Designing a minibinder against an HPA2-related acetyltransferase

A leucine stands out from a helix of the target, offering a hydrophobic foothold among acidic and polar neighbours. The target belongs to the family of histone acetyltransferase HPA2 and related acetyltransferases, and the binder is a helical protein of 74 residues. All structures and binding outcomes here are computed predictions, not laboratory measurements.

Target sequence: MEFRVAEYADFQSVAQLHAESWQTAYKGIMRQSYLDETVLEDKQLIWQTRLLNPPFSQHVLVAEEDGKLLGFICLFGNHNVDYGTIIDNLHVTPEAQRRGIAKQLIIQAVKWAEKFYPDNGVFLEVLADNANAIKFYEALGGNRELKQRMESPCGKYLDEYLYTWKRPAELSEGCNVLA

Starting binder: KKSLAELLREAFESIDDPELFKERTKKLAKAVKERLPSKSAQEFADKLLSLVDMGDEGREKFLDVVADYTHSPH

Predicted structure:
């Protein structure tokens, strides 16, 4: 198992994992035609753009084993004046979920956030209908700050919660606490 | 038909050829508007089109516009 910064050549595999995660997690929540016909090309473009000319505030880590992508995490530092650094995406394969790879990706990403954005908090957005993600982030000590409505890429308006940690260290401490 | 990834690559590769860059950037923007319904994708396509009319400055700004198309939460 290796953790490394994503490179341009990774954009297709990251997009594939991102799209497959959405096809599973958002079945019944997002429009099926978007999930079936559009999400892969949508994620291929976004990951190509992210990795072609990454800004200094962007941090993308991949977890890889034997040439196989098992997960990734994407952060943008100082993304919101009130809530700080965003975790924009965190996705792992089904087999990686049983191995704690999501928590390990968070721990590594928080080291970057502590180094470059130490005075920022960390936050993320979770769809209100994504019960598993809500459970996961609440178990990590995330505070539900507010509920907001978003226009999703599929064209539906969906509700989401904003989850916050006041400092990056609070999130990594949550990852190290056994339930 | 070409993927959006191929269209982006082709536009970037033409950055030193003003007429080819203009043509390929318009083609990319049109394909984005047609295939991706989200507001952010529509705004990205509009930003790409604005570069076409800026001459040399637009070509210099292409990577900045691409870098701005990064928000895809969840």
């Amino acid at each position: 198992m290796e953790f490394r910064v994503a490179e341009y050549a990774d954009f297709q595999s990251v997009a594939q994992l991102h799209a497959e995660s959405w096809q599973t997690a958002y079945k019944g929540i997002m429009r099926q035609s978007y999930l079936d016909e559009t999400v892969l090309e949508d994620k291929q473009l976004i990951w190509q753009t992210r990795l072609l000319n990454p800004p200094f505030s962007q941090h993308v880590l991949v977890a890889e084993e034997d040439g196989k992508l098992l997960g990734f995490i994407c952060l943008f530092g100082n993304h919101n004046v009130d809530y700080g650094t965003i975790i924009d995406n965190l996705h792992v394969t089904p087999e990686a979920q049983r191995r704690g790879i999501a928590k390990q990706l968070i721990i590594q990403a928080v080291k970057w956030a502590e180094k470059f954005y130490p005075d920022n908090g960390v936050f993320l957005e979770v769809l209100a209908d994504n019960a598993n993600a809500i459970k996961f982030y609440e178990a990590l000590g995330g505070n539900r700050e507010l509920k907001q409505r978003m226009e999703s890429p599929c064209g539906k308006y969906l509700d989401e919660y904003l989850y916050t940690w006041k400092r990056p260290a609070e999130l990594s401490e949550g990852c190290n606490v056994l339930a | 038909k070409k993927s959006l990834a191929e269209l982006l690559r082709e536009a970037f590769e033409s950055i030193d050829d003003p007429e080819l860059f203009k043509e390929r950037t318009k083609k990319l923007a049109k394909a984005v508007k047609e295939r991706l319904p989200s507001k952010s994708a529509q705004e990205f396509a509009d930003k790409l089109l604005s570069l076409v009319d800026m001459g040399d400055e637009g070509r210099e700004k292409f990577l900045d516009v691409v870098a701005d198309y990064t928000h895809s939460p969840h």

That leucine is target L45, and binder L4, L8 and Y69 gather around it. The binder's first and fourth helices lie along this part of the target, while its tail reaches toward target D88 and E125. Each design is made from, and compared with, the best so far, called the baseline.

The first design combines F44->N and L63->K, and is predicted to bind more weakly. Binder L63 rests against target L52 and N53, while binder F44 only grazes the target. Neither replacement holds a contact. Lost hydrophobic packing, at the interface or within the binder, may be responsible. The starting sequence remains the baseline.

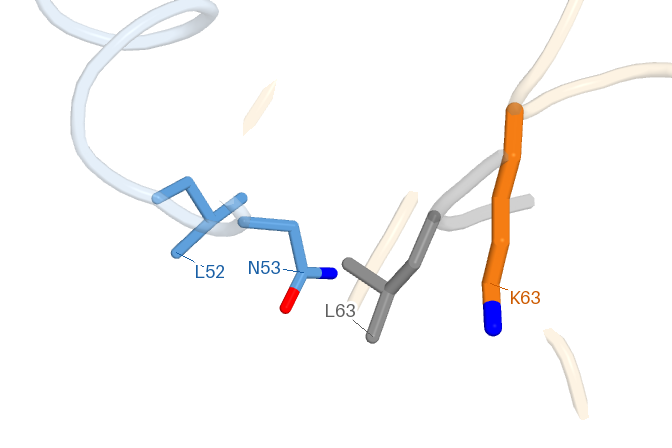
Binder L63->K beside target L52 and N53, with the old side chain gray, the new one orange and target residues blue. Each close-up shows one of several predicted models, with close polar atoms joined by dashes; the text goes by what most predictions agree on, which may be fewer bonds.

Together, L4->N, T70->W and P73->K are predicted to impair binding greatly. Each gains something locally: N4 another hydrogen bond to target E41, W70 packing against target P55, and K73 salt bridges to target E125 and E160. However, binder Y69, H71 and S72 lose hydrogen bonds, suggesting that the new side chains unsettle their neighbours. None is kept.

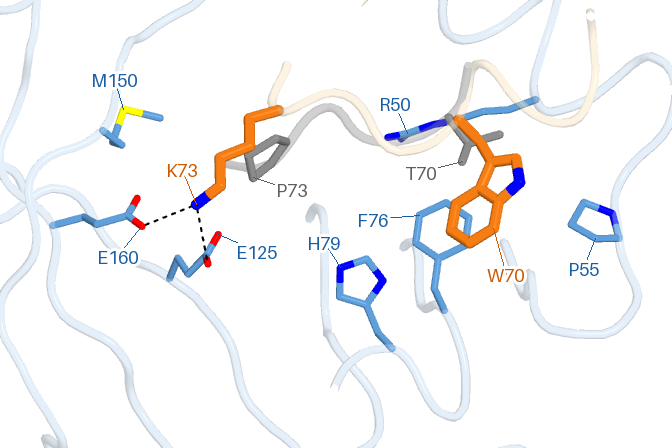
Binder T70->W and P73->K with target R50, P55, F76, E125 and E160.

Pairing Y69->L with P73->K gives a design far inferior by the score, and it is dropped. Leucine still covers target L45 and I46, but the backbone hydrogen bond to target T49 disappears. Binder K73 again forms its salt bridges while H71 and S72 lose hydrogen bonds. The shared lysine is a suspect, although it is never tested alone.

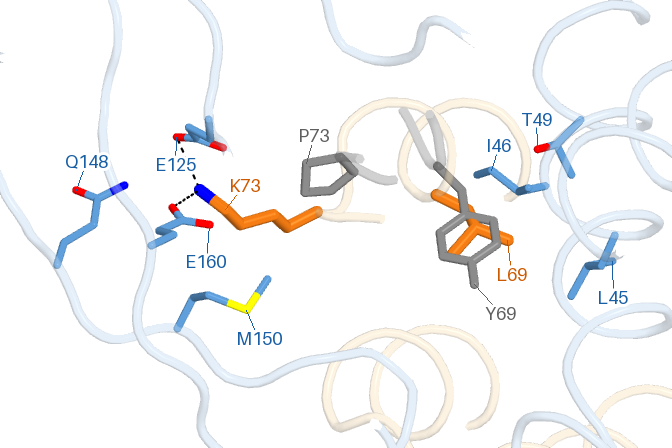
Binder Y69->L and P73->K with target L45, I46, T49, E125 and E160.

With S3->R, F12->K and H71->E, the protein is expected to be a much weaker binder. R3 stays at the margin, and K12 still meets target L52. E71 loses histidine's hydrogen bond to target D88, plausibly because one carboxylate makes a poor partner for another. The baseline stands.

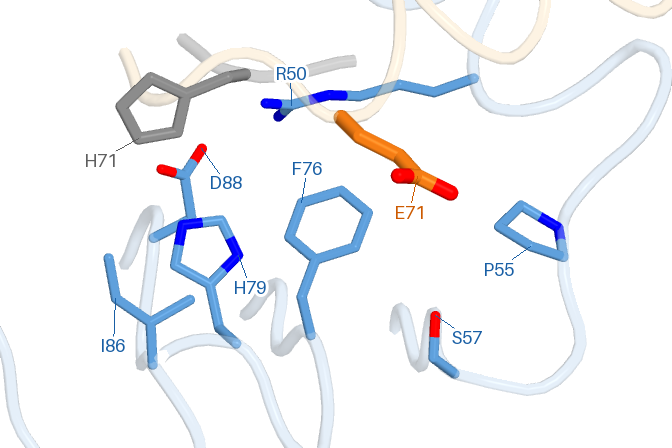
Binder H71->E among target P55, F76, H79 and D88.

The combination of L8->Q and A67->Q is predicted to improve binding. Like leucine, Q8 lies against target L45, but its amide also hydrogen-bonds to target Q48 and T49, suiting a hydrophobic spot with a polar rim. Binder Q67 makes little contact, though its contribution cannot be separated. Elsewhere, binder S40 gains a backbone hydrogen bond to target E151, and binder L63 leaves target L52 and N53. Both changes enter the baseline.

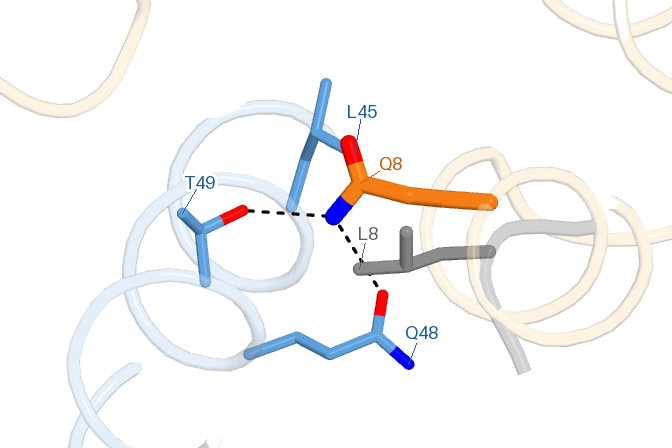
Binder L8->Q beside target L45, Q48 and T49.

The next design carries A5->S, T70->F and P73->F, and is predicted to bind far more weakly. S5 preserves most of alanine's contacts, and F73 reaches target P153. F70, however, gives up threonine's packing against target T49 and R50 and its backbone hydrogen bond to the latter. A large ring may fit poorly here, as the design with W70 also suggests. The changes are discarded.

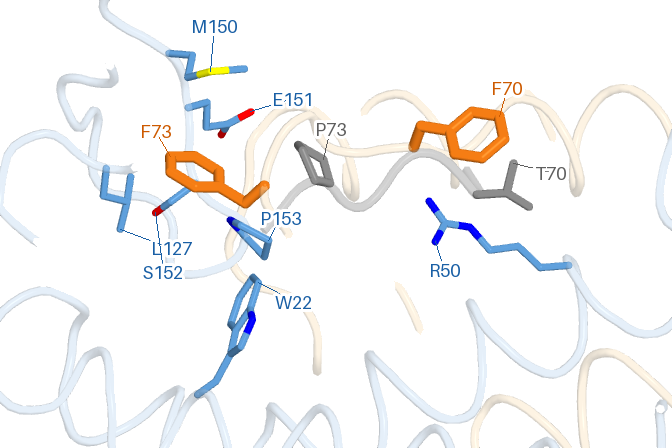
Binder P73->F and T70->F with target R50, E151, S152 and P153.

Making Q8->H and S40->R is predicted to be harmless, but brings no clear gain, so the baseline stays. Histidine retains contact with target L45 and a hydrogen bond to target Q48. R40 loses serine's side-chain hydrogen bond to target E151 but keeps the backbone one, which needs no particular side chain.

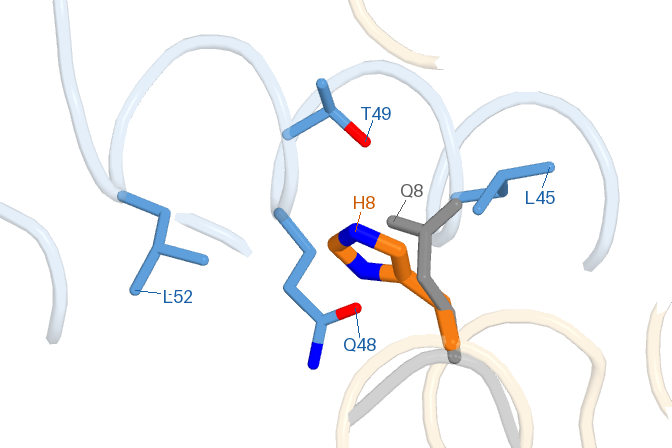
Binder Q8->H beside target L45, Q48, T49 and L52.

A design with Q8->L, S40->K and P73->F is about level with the baseline by the score. Leucine forfeits the hydrogen bonds to target Q48 and T49, and K40 keeps only the backbone bond to target E151. Where proline made glancing contacts, F73 settles against target E151, S152 and P153. Gains and losses may cancel, and nothing is carried forward.

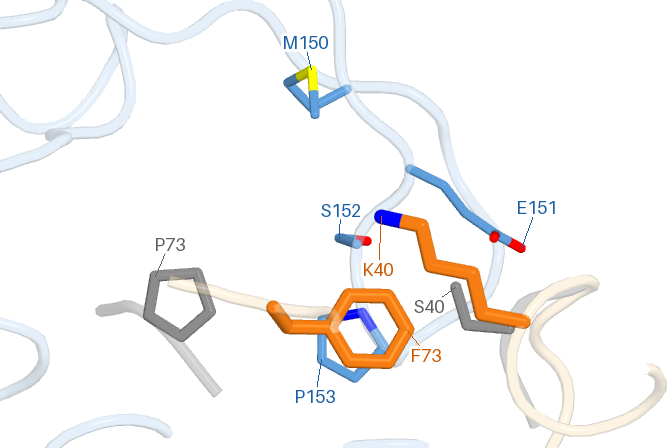
Binder P73->F and S40->K near target E151, S152 and P153, with the old binder laid onto the new pose.

The adjacent changes P37->F, S38->L and K39->H are predicted to be very harmful. In the baseline, this binder turn meets target Y34, E151, P153 and C154. The altered binder cannot be placed with confidence, so there are no reliable new contacts to explain the result. The original turn is retained.

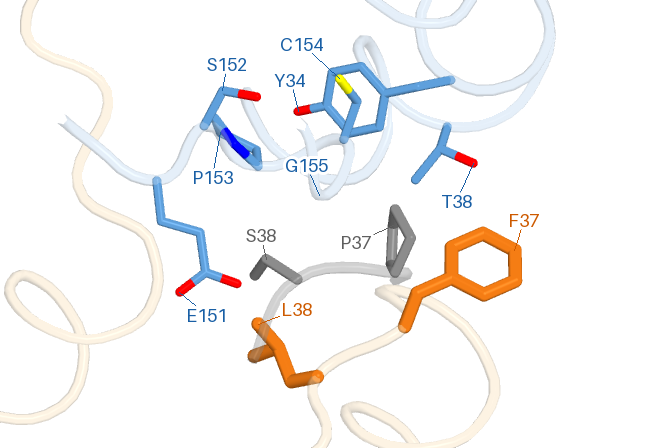
Binder P37->F and S38->L with target Y34, E151, P153 and C154.

Combining P37->G with H71->K is predicted to impair binding. Glycine has no ring to lay against target Y34 and C154, and its flexibility may loosen the turn. K71 loses even histidine's light contact with target R50 and D88, and neighbouring binder S72 loses contacts too. Neither change is adopted.

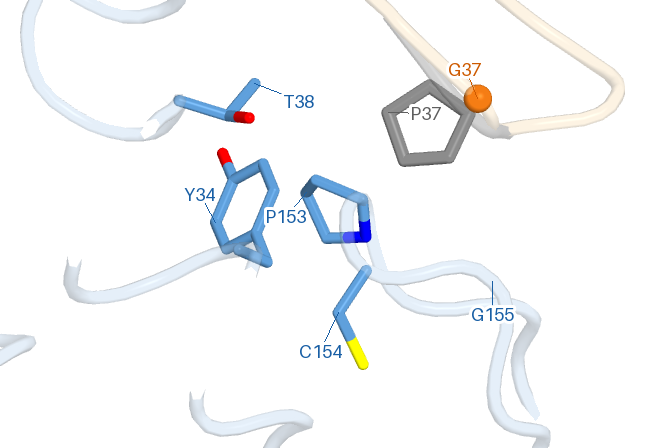
Binder P37->G near target Y34, P153 and C154.

With S40->K, V66->L and P73->F, the design is predicted to bind more tightly. F73 again lies along target E151, S152 and P153, K40 keeps the backbone bond to target E151, and L66 sets a longer side chain against target T49. This design differs from the earlier one containing K40 and F73 only in having Q8 and L66, so one or both probably supply its edge over that design. All three changes join the baseline.

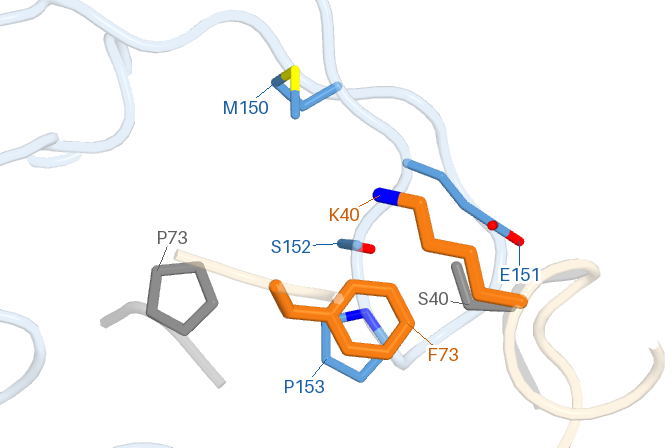
Binder P73->F and S40->K beside target M150 through P153, with the old binder superimposed on the new pose.

Introducing Q8->K, F12->L and P37->G leaves the design far inferior by the score. K8 still hydrogen-bonds to target Q48, but no longer to target T49 or the backbone of target L45. The smaller L12 scarcely reaches target L52, and G37 again lets go of target Y34 and C154. These losses probably add up, and the baseline holds.

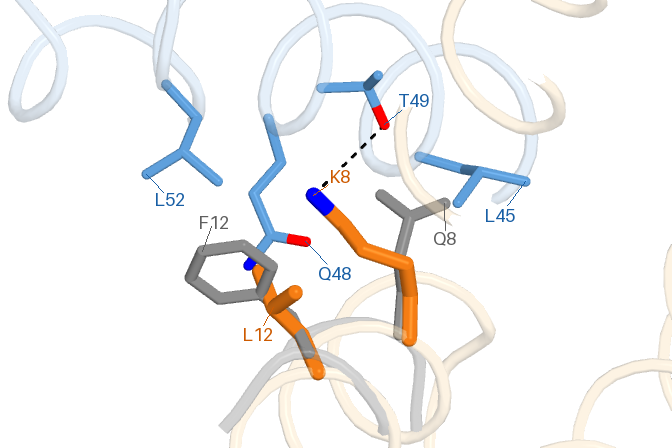
Binder Q8->K and F12->L with target L45, Q48, T49 and L52.

The pair L66->K and Y69->E is expected to give a much weaker binder. In the baseline, Y69 lays its ring on target L45 and I46 and hydrogen-bonds to target D42. Glutamate loses both roles and brings a negative charge close to that aspartate. Although K66 finds hydrogen bonds to the target backbone at T49 and N53, the binder shifts position, perhaps through repulsion and lost packing. Both changes are set aside.

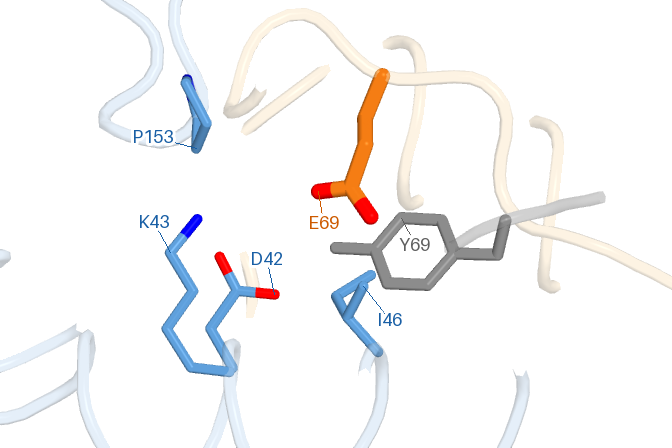
Binder Y69->E near target D42, K43 and I46, with the old binder laid onto the new pose.

Taken together, K39->P, Y69->N and H74->R are predicted to impair binding severely. Proline, which lacks a backbone amide hydrogen, loses the bond to target E151, and N69 only brushes target L45 and I46. Binder H74, which in this baseline sits against target H79, I86 and D88, gives way to an arginine paired with target E125. The pose moves, and the new salt bridge apparently cannot offset the losses. The baseline is unchanged.

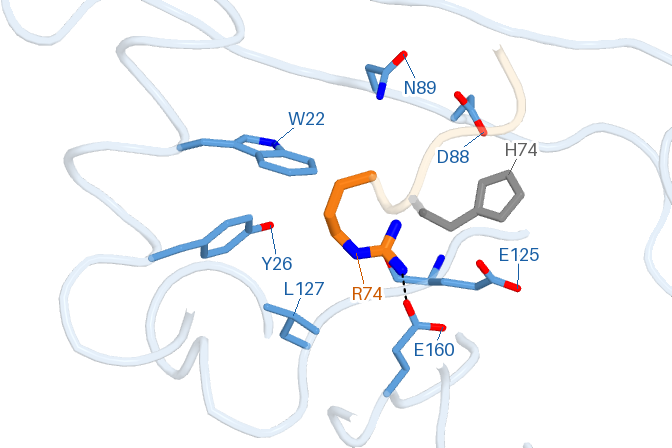
Binder H74->R among target Y26, D88 and E125, with the old binder superimposed on the new pose.

A design bearing S38->D and L66->P is predicted to bind far more weakly, and is not kept. D38 touches target E151 and P153 as serine does, though it puts one acid beside another. P66 nearly loses target T49, and the binder shifts. Proline may distort the fourth helix, but the two effects cannot be separated.

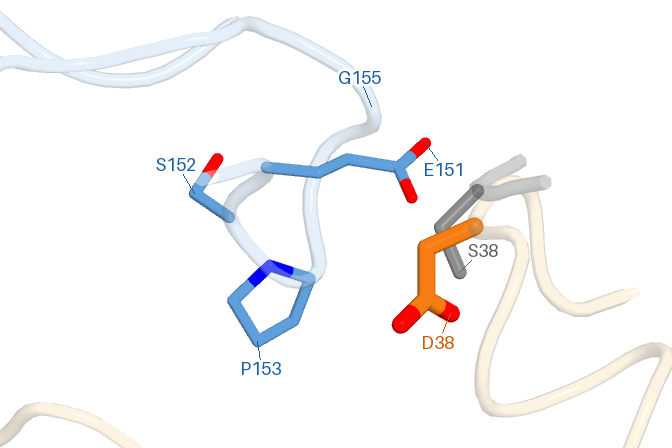
Binder S38->D beside target E151, S152 and P153.

The changes L4->K and H74->D are predicted to be harmful. K4 stays against target L45 and forms a salt bridge with target E41, but binder R35 loses its own bridge to that residue. D74 replaces hydrogen bonds to target H79 and D88 with a negative charge near the latter, probably a repulsive arrangement. Neither is retained.

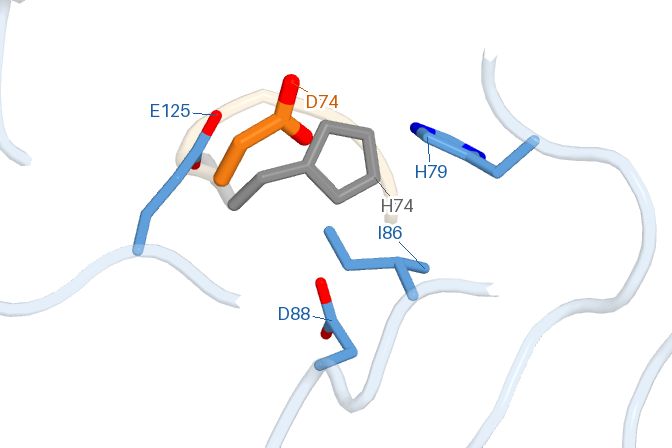
Binder H74->D among target H79, I86, D88 and E125.

The best design overall carries L8->Q, S40->K, V66->L, A67->Q and P73->F. It is far superior to the start by the score, and its interface is predicted with confidence.

Final binder: KKSLAELQREAFESIDDPELFKERTKKLAKAVKERLPSKKAQEFADKLLSLVDMGDEGREKFLDVLQDYTHSFH

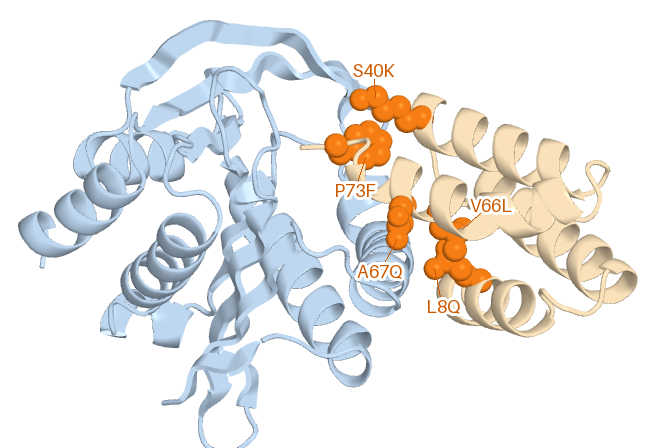
The whole final complex, with the target pale blue, the binder pale orange and side chains that differ from the start as orange spheres.

Along the target helix, the predictions favor hydrophobic packing edged with hydrogen bonds. Binder L4 and Y69 cover target L45, with the tyrosine also bonding to target D42. Binder Q8 bonds to target Q48 and T49, binder F12 reaches target L52, and binder R35 pairs with target E41. Leucine at binder position 66 and a compact threonine at 70 suit the surface around target T49 and R50.

Beyond that helix, the predictions favor a binder turn with proline at 37, a small serine at 38, and backbone at 39 and 40 free to bond to target E151. In the binder's tail, an aromatic ring at 73 fits against target P153, and histidines at 71 and 74 suit the region of target F76, H79 and D88. Since every design combines changes, these preferences are inferences. The predictions argue against acidic side chains near target D42 or D88 and, on the binder, against large rings at 70, lysine at 73, glycine at 37 and proline at 39 or 66. They also disfavor new salt bridges that come at the cost of existing packing and hydrogen bonds.